Student: Which surface of the target does this minibinder cover?

Tutor: A tyrosine-rich sheet face, with neighbouring helices and loops, on a PsbP C-terminal domain-containing protein from Acidobacteriota. The structures and effects on binding are a model's predictions, presumably reasonable guesses, but not measurements.

Student: The target is MKTIKTIASISLIAVLFLCANPGNAYAQKQLSIDFPEIDGWEQGEITTYPKAELGYSVQYKSRTGGNVTIYVYNGGRKLIADGIEDKNVKNEIKQAGEDIKSYGEQGYYDNVKLVKSESLVLGGDDGTTKSLYSLFSFKIRGTEVDSEIYLFGYKNNFIKIRATRRKGEVGETNQAMVNLLTEIGRVFAH

The starting binder is QSFFSEEDFRAFFRFLRNSRDDLPPEDRELLDDLTASQIQFLATFRDAMDERFGDDDDDDFLFF

Co-folded model of the target and the binder:
Amino acid sequence: MKTIKTIASISLIAVLFLCANPGNAYAQKQLSIDFPEIDGWEQGEITTYPKAELGYSVQYKSRTGGNVTIYVYNGGRKLIADGIEDKNVKNEIKQAGEDIKSYGEQGYYDNVKLVKSESLVLGGDDGTTKSLYSLFSFKIRGTEVDSEIYLFGYKNNFIKIRATRRKGEVGETNQAMVNLLTEIGRVFAH
Amino acid sequence: QSFFSEEDFRAFFRFLRNSRDDLPPEDRELLDDLTASQIQFLATFRDAMDERFGDDDDDDFLFF
């Protein structure tokens, strides 16, 4: 009698304790990344979004190279493998592209076109960090732009790089972008 | 499809320049009512819109 009651009481407490903590203790903290000073680019302050699954972003701005935003977030995914082969990574760049198309459908952009979708190495042949890549072309207020999405997994996070530039800007803009992507790629090198 | 009010855009772009805790209560409530998808949408739009329109981009409200 006493032993049966003791066992039942312990089991009830253990069950309530387990039920009371079903994964809440696993809320993921933001991945801290030291983004470098990069010649030709002004680094902005970190923006921490008010939803935990959106993590944070940092911007780099150039007078001639455009505006680049780097996002670090998990989107509510529990596991994101490093690199470009994870299905979550492939789905996330597709969703980012669908958001751009949605801006076109809502009239914020004109003539939205997916120009290419591929994988590449950040900064080109000298880099080691692989990324998925999408290039969109569209107009904003009569200005034609190229808008780029780079996306890969890193330490259970998406790393998404958004870069928008006026179409047909000359070689200095291209070199500044290559320098930025090379230095950012080094941050995520193993 | 969701369209955002001018007040939603204002609250978000003020958040980008300030912290959430520094916002007026009205703007903070608007920001807090946005879903993660809505915030991603606004952030992606910002990425295309705040460059090139000034040397000083502190007060660049593209919608006002």

What happens with the binder mutations T35Y, A43G and E51P?

Tutor: A large predicted loss, with no reliable pose. A43, in the binder's third helix, packs against target Y49 and Y71, and E51 hydrogen-bonds to target N67's backbone, while T35 in the preceding loop only grazes target K51. Glycine and proline may destabilize that helix, though neither is tested alone.

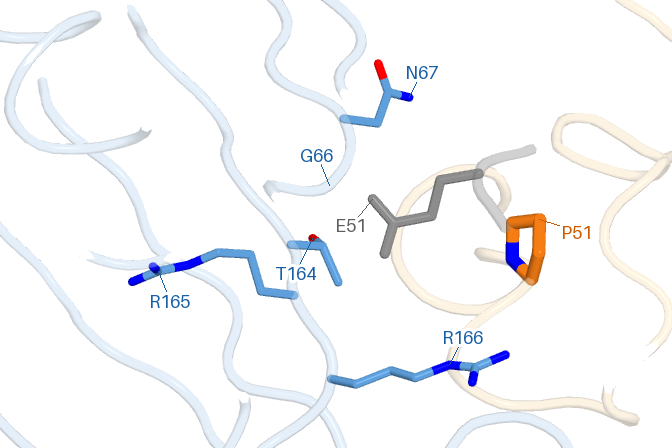
E51P overlaid on the earlier pose near target G66 and N67, with the old side chain gray, the new orange and target residues blue. These views use one predicted model apiece and draw its polar contacts as dashes; the text goes by what most predictions agree on, which may be fewer bonds.

Student: And A43F, D47Q and A48W?

Tutor: Predicted binding is much weaker, and the binder's placement becomes uncertain. Binder D47 hydrogen-bonds to target T69 and Y71 beside R162, while A48 rests on target Y109. Removing that charge and replacing both alanines with rings could disrupt a close fit.

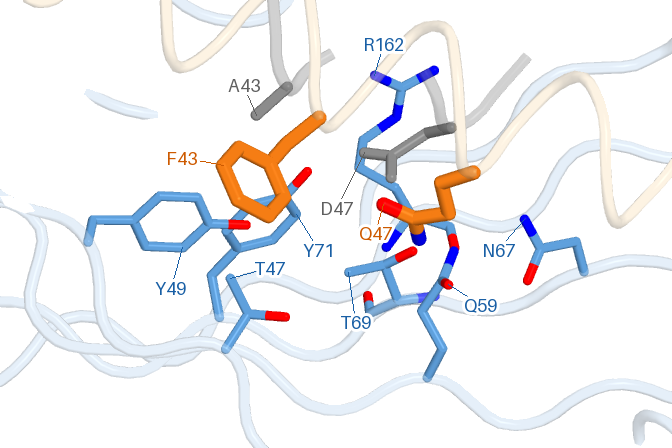
D47Q and A43F overlaid on the earlier pose near target Y49, Y71 and R162.

Student: What about A43N, D50W and E51A?

Tutor: This candidate is predicted to improve binding and becomes the best design so far. The pose shifts. N43 hydrogen-bonds to target Y71, where alanine packed and bonded through its backbone. W50 trades a hydrogen bond to target N67 for packing on G66 and N67, and A51 gives up its predecessor's contacts there. Asparagine suits a tyrosine hydroxyl, but the credit belongs to the set.

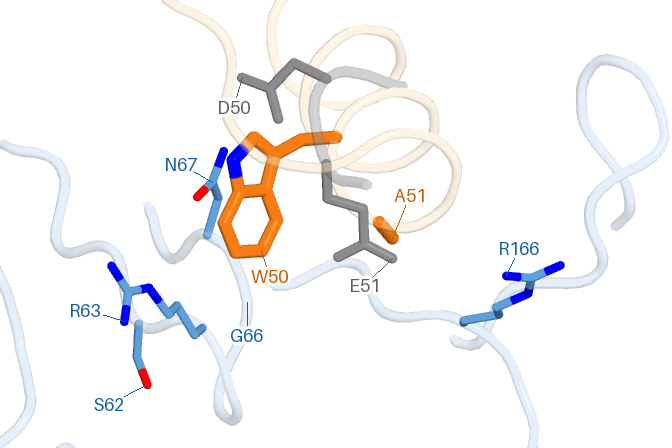
E51A and D50W near target G66, N67 and R166, with the old binder overlaid on the new pose.

Student: Building on that, T44I?

Tutor: Predicted binding is about unchanged, so threonine stays. In the third helix, it hydrogen-bonds to target R162; isoleucine instead packs against target I100, Y109, F138 and R162. The added hydrophobic contact perhaps just offsets the lost bond.

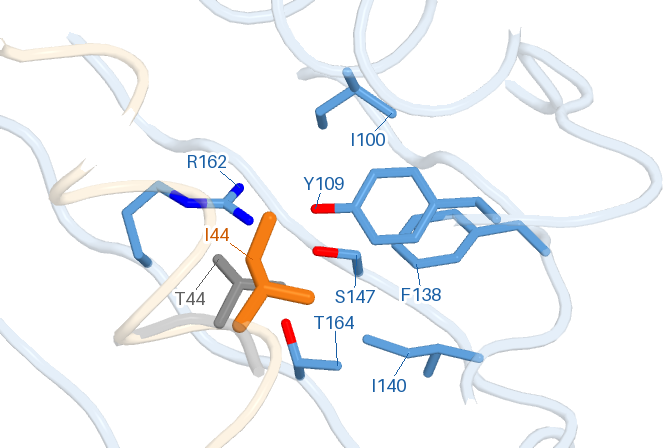
T44I among target I100, Y109, F138 and R162.

Student: And A48T, a helical turn along?

Tutor: The modelled interaction gets stronger, making this the best design so far. Alanine lay against target I140. In a shifted pose, threonine hydrogen-bonds to target Y109 and packs on Y109, F138 and T164. Its hydroxyl and methyl seem to suit this partly polar, partly aromatic patch.

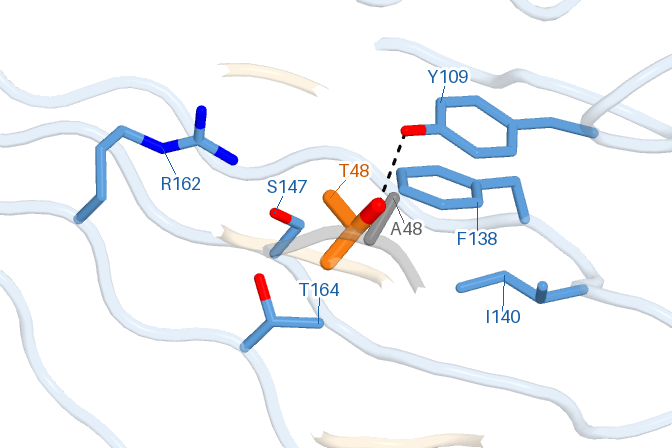
A48T near target Y109, F138 and T164, with the old binder overlaid on the new pose.

Student: How do F9W and W50L fare?

Tutor: They score far below the best design so far. Position 9, in the first helix, only brushes target Y108 with either ring. L50 loses tryptophan's packing on target N67, and as the pose moves, binder L31 and A36 lose contacts too. The broad ring at 50 may help seat the binder, though F9W could contribute.

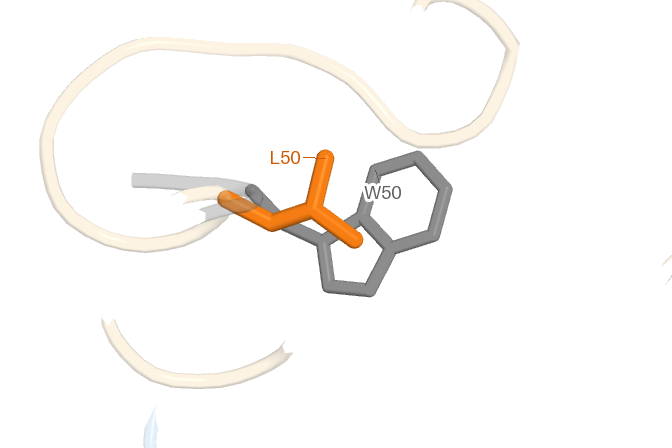
W50L, with the old binder overlaid on the new pose and no target residue close enough to draw.

Student: What do L34D, T44F and F64E do?

Tutor: They are predicted to impair binding severely, leaving no dependable pose. In the binder's loops, L34 and F64 make backbone hydrogen bonds to target K51 and R141, respectively. T44 now sits against target D99, I100 and Y103. Phenylalanine might crowd that spot, or the new charges might unsettle the loops.

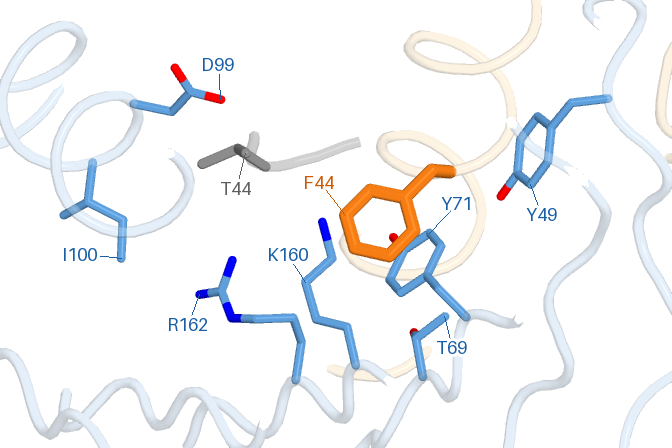
T44F overlaid on the earlier pose near target D99, I100 and R162.

Student: How about F15A, L16F and L42F?

Tutor: A large predicted loss. Binder F15, in the first helix, covers target T47, Y49 and P50, which alanine no longer reaches. The new rings at 16 and 42, both marginal positions, add no firm contact. The pose shifts and backbone bonds to target K51 disappear. Losing the ring at 15 is a plausible, unisolated cause.

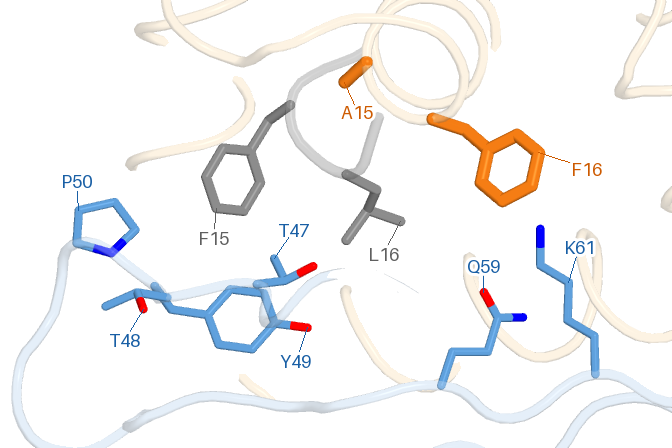
F15A and L16F near target T47, Y49, P50 and Q59.

Student: And F41L with T44S?

Tutor: Predicted binding is stronger, and this is now the best design so far. L41 keeps phenylalanine's contacts with target D99 and Y103 but loses S102. S44 only skims the residues threonine packed against. Meanwhile, binder S2 gains a hydrogen bond to target Y108, and F3 settles on target S102 and Y103. Smaller side chains may make room for the binder's N-terminus.

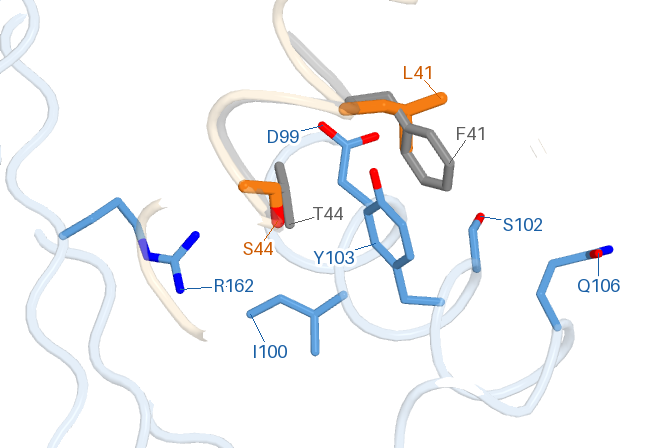
F41L and T44S beside target D99, I100, S102 and Y103.

Student: What does Q1M do?

Tutor: Predicted binding holds level, so it is not kept. The terminal glutamine grazes target Q106, and methionine bonds to it through the backbone, which needs no particular side chain.

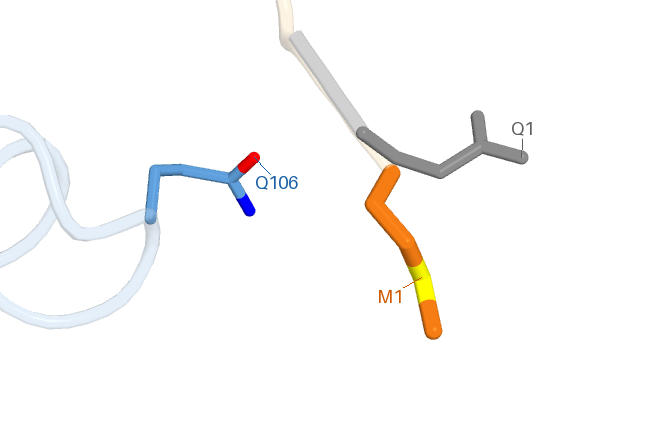
Q1M beside target Q106.

Student: And F3V with L62F?

Tutor: No real predicted change, and neither is kept. V3 replaces the ring's packing on target S102, Y103 and Q106 with a backbone bond to Q106. Position 62, in the fourth helix, makes no lasting target contact either way. The ring at 3 therefore looks dispensable.

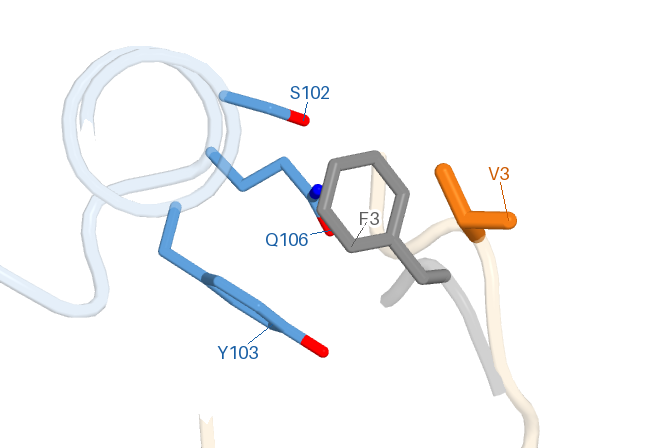
F3V near target S102, Y103 and Q106.

Student: What about S2K?

Tutor: It scores level with the best design so far, so serine stays. Lysine swaps the hydrogen bond to target Y108 for packing there and bonds with target Q106, apparently an even trade.

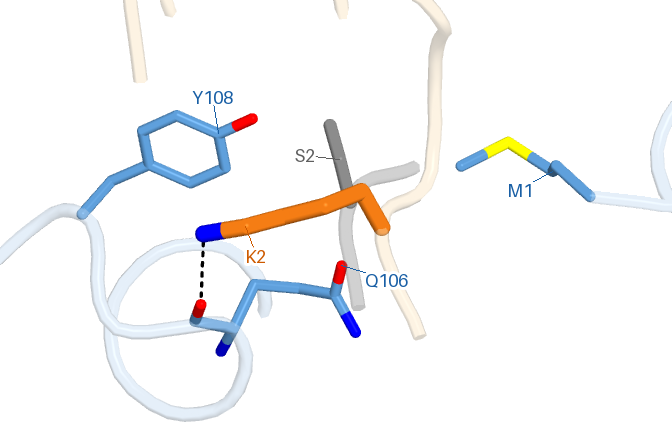
S2K near target Q106 and Y108, with the old binder overlaid on the new pose.

Student: And L34I, T35K and S44D?

Tutor: The modelled interaction gets much weaker, without a trustworthy pose. Binder L34 and T35 lie beside target K51, and S44 beside target D99. The new lysine and aspartate could each meet a like charge, although target R162 is also near 44 and isoleucine might distort the loop.

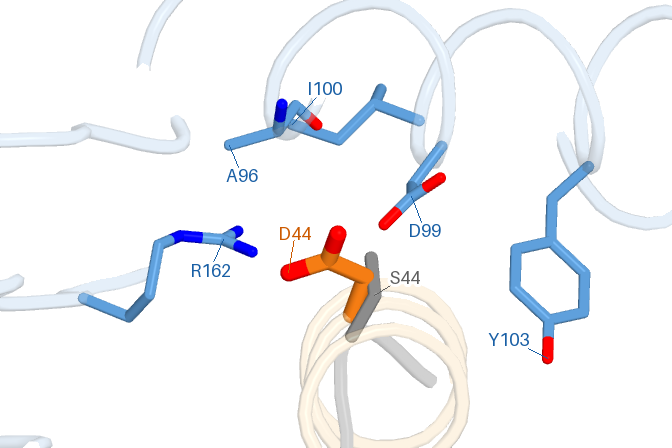
S44D overlaid on the earlier pose near target D99, I100 and R162.

Student: What happens with L34Y and F63W?

Tutor: Predicted binding is far weaker, and no convincing pose emerges. Both original loop residues bond through their backbones, L34 to target K51 and F63 to target R141, so these contacts don't explain a side-chain effect. Every candidate changing L34 fares badly, but always with other mutations.

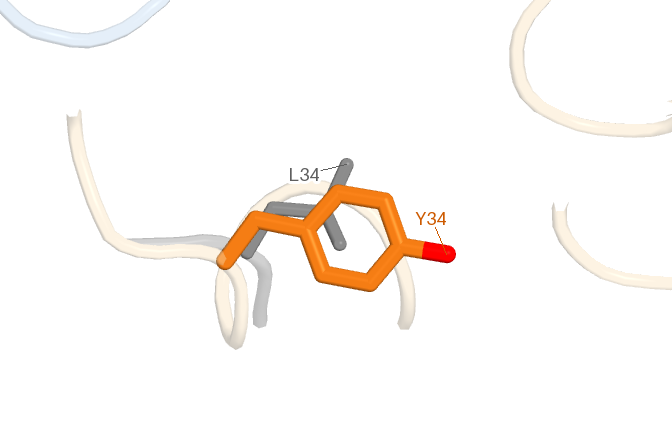
L34Y overlaid on the earlier pose, with no target residue close enough to draw.

Student: And F3W?

Tutor: Predicted binding barely moves, so phenylalanine stays. Both rings pack on target S102, Y103 and Q106. Together with the valine result, this suggests a tolerant position.

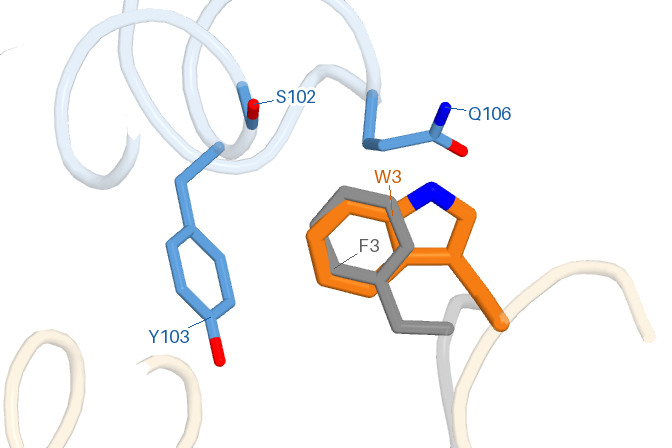
F3W against target S102, Y103 and Q106.

Student: What about E29A, L31V and R52L?

Tutor: Neither a predicted gain nor a loss, and they are not kept. In the second helix, position 29 stays clear of the target, while V31 loosens leucine's packing on target P50. L52 removes a positive charge near target R166, keeps the backbone bond to it, and packs on target V145, T164 and R165 instead of I140. These effects may cancel.

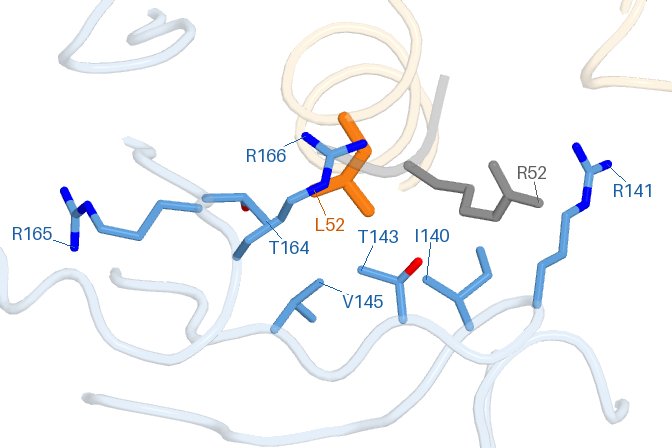
R52L near target I140, V145, R165 and R166.

Student: Which design is best overall?

Tutor: The one carrying F41L, A43N, T44S, A48T, D50W and E51A, with a confidently modelled interface and much stronger predicted binding than the start: QSFFSEEDFRAFFRFLRNSRDDLPPEDRELLDDLTASQIQLLNSFRDTMWARFGDDDDDDFLFF

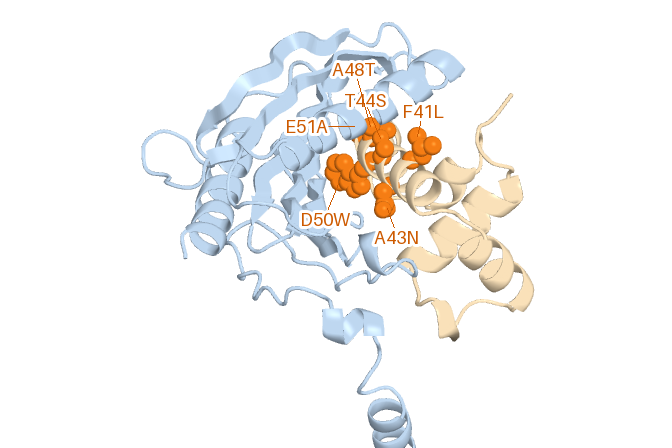
The final complex, with the target pale blue, the binder pale orange and side chains differing from the start as orange spheres.

Student: So what does this target want from a binder?

Tutor: The predictions favor a central helix pairing hydrogen bonds with packing. Binder N43, R46 and D47 bond to the sheet and loop at target Y49, T69 and Y71, and D47 forms a salt bridge with target R162. Threonine at 48, a small side chain able to bond with target Y109, is the only mutation with a predicted gain by itself.

Around that centre, they favor hydrophobic cover: binder F15 and I39 over target Y49 and P50, L41 and F45 against target Y103, and W50 on target N67. Serine at 44 works alongside L41, though isoleucine is tolerated in an earlier design. The binder's N-terminus accepts varied side chains.

The things to avoid are less certain, because they come from combined mutations: glycine or proline in the central helix, large rings at 43, 44 or 48, aspartate at 44, removing the charge at 47, shrinking F15 or W50, and replacing L34.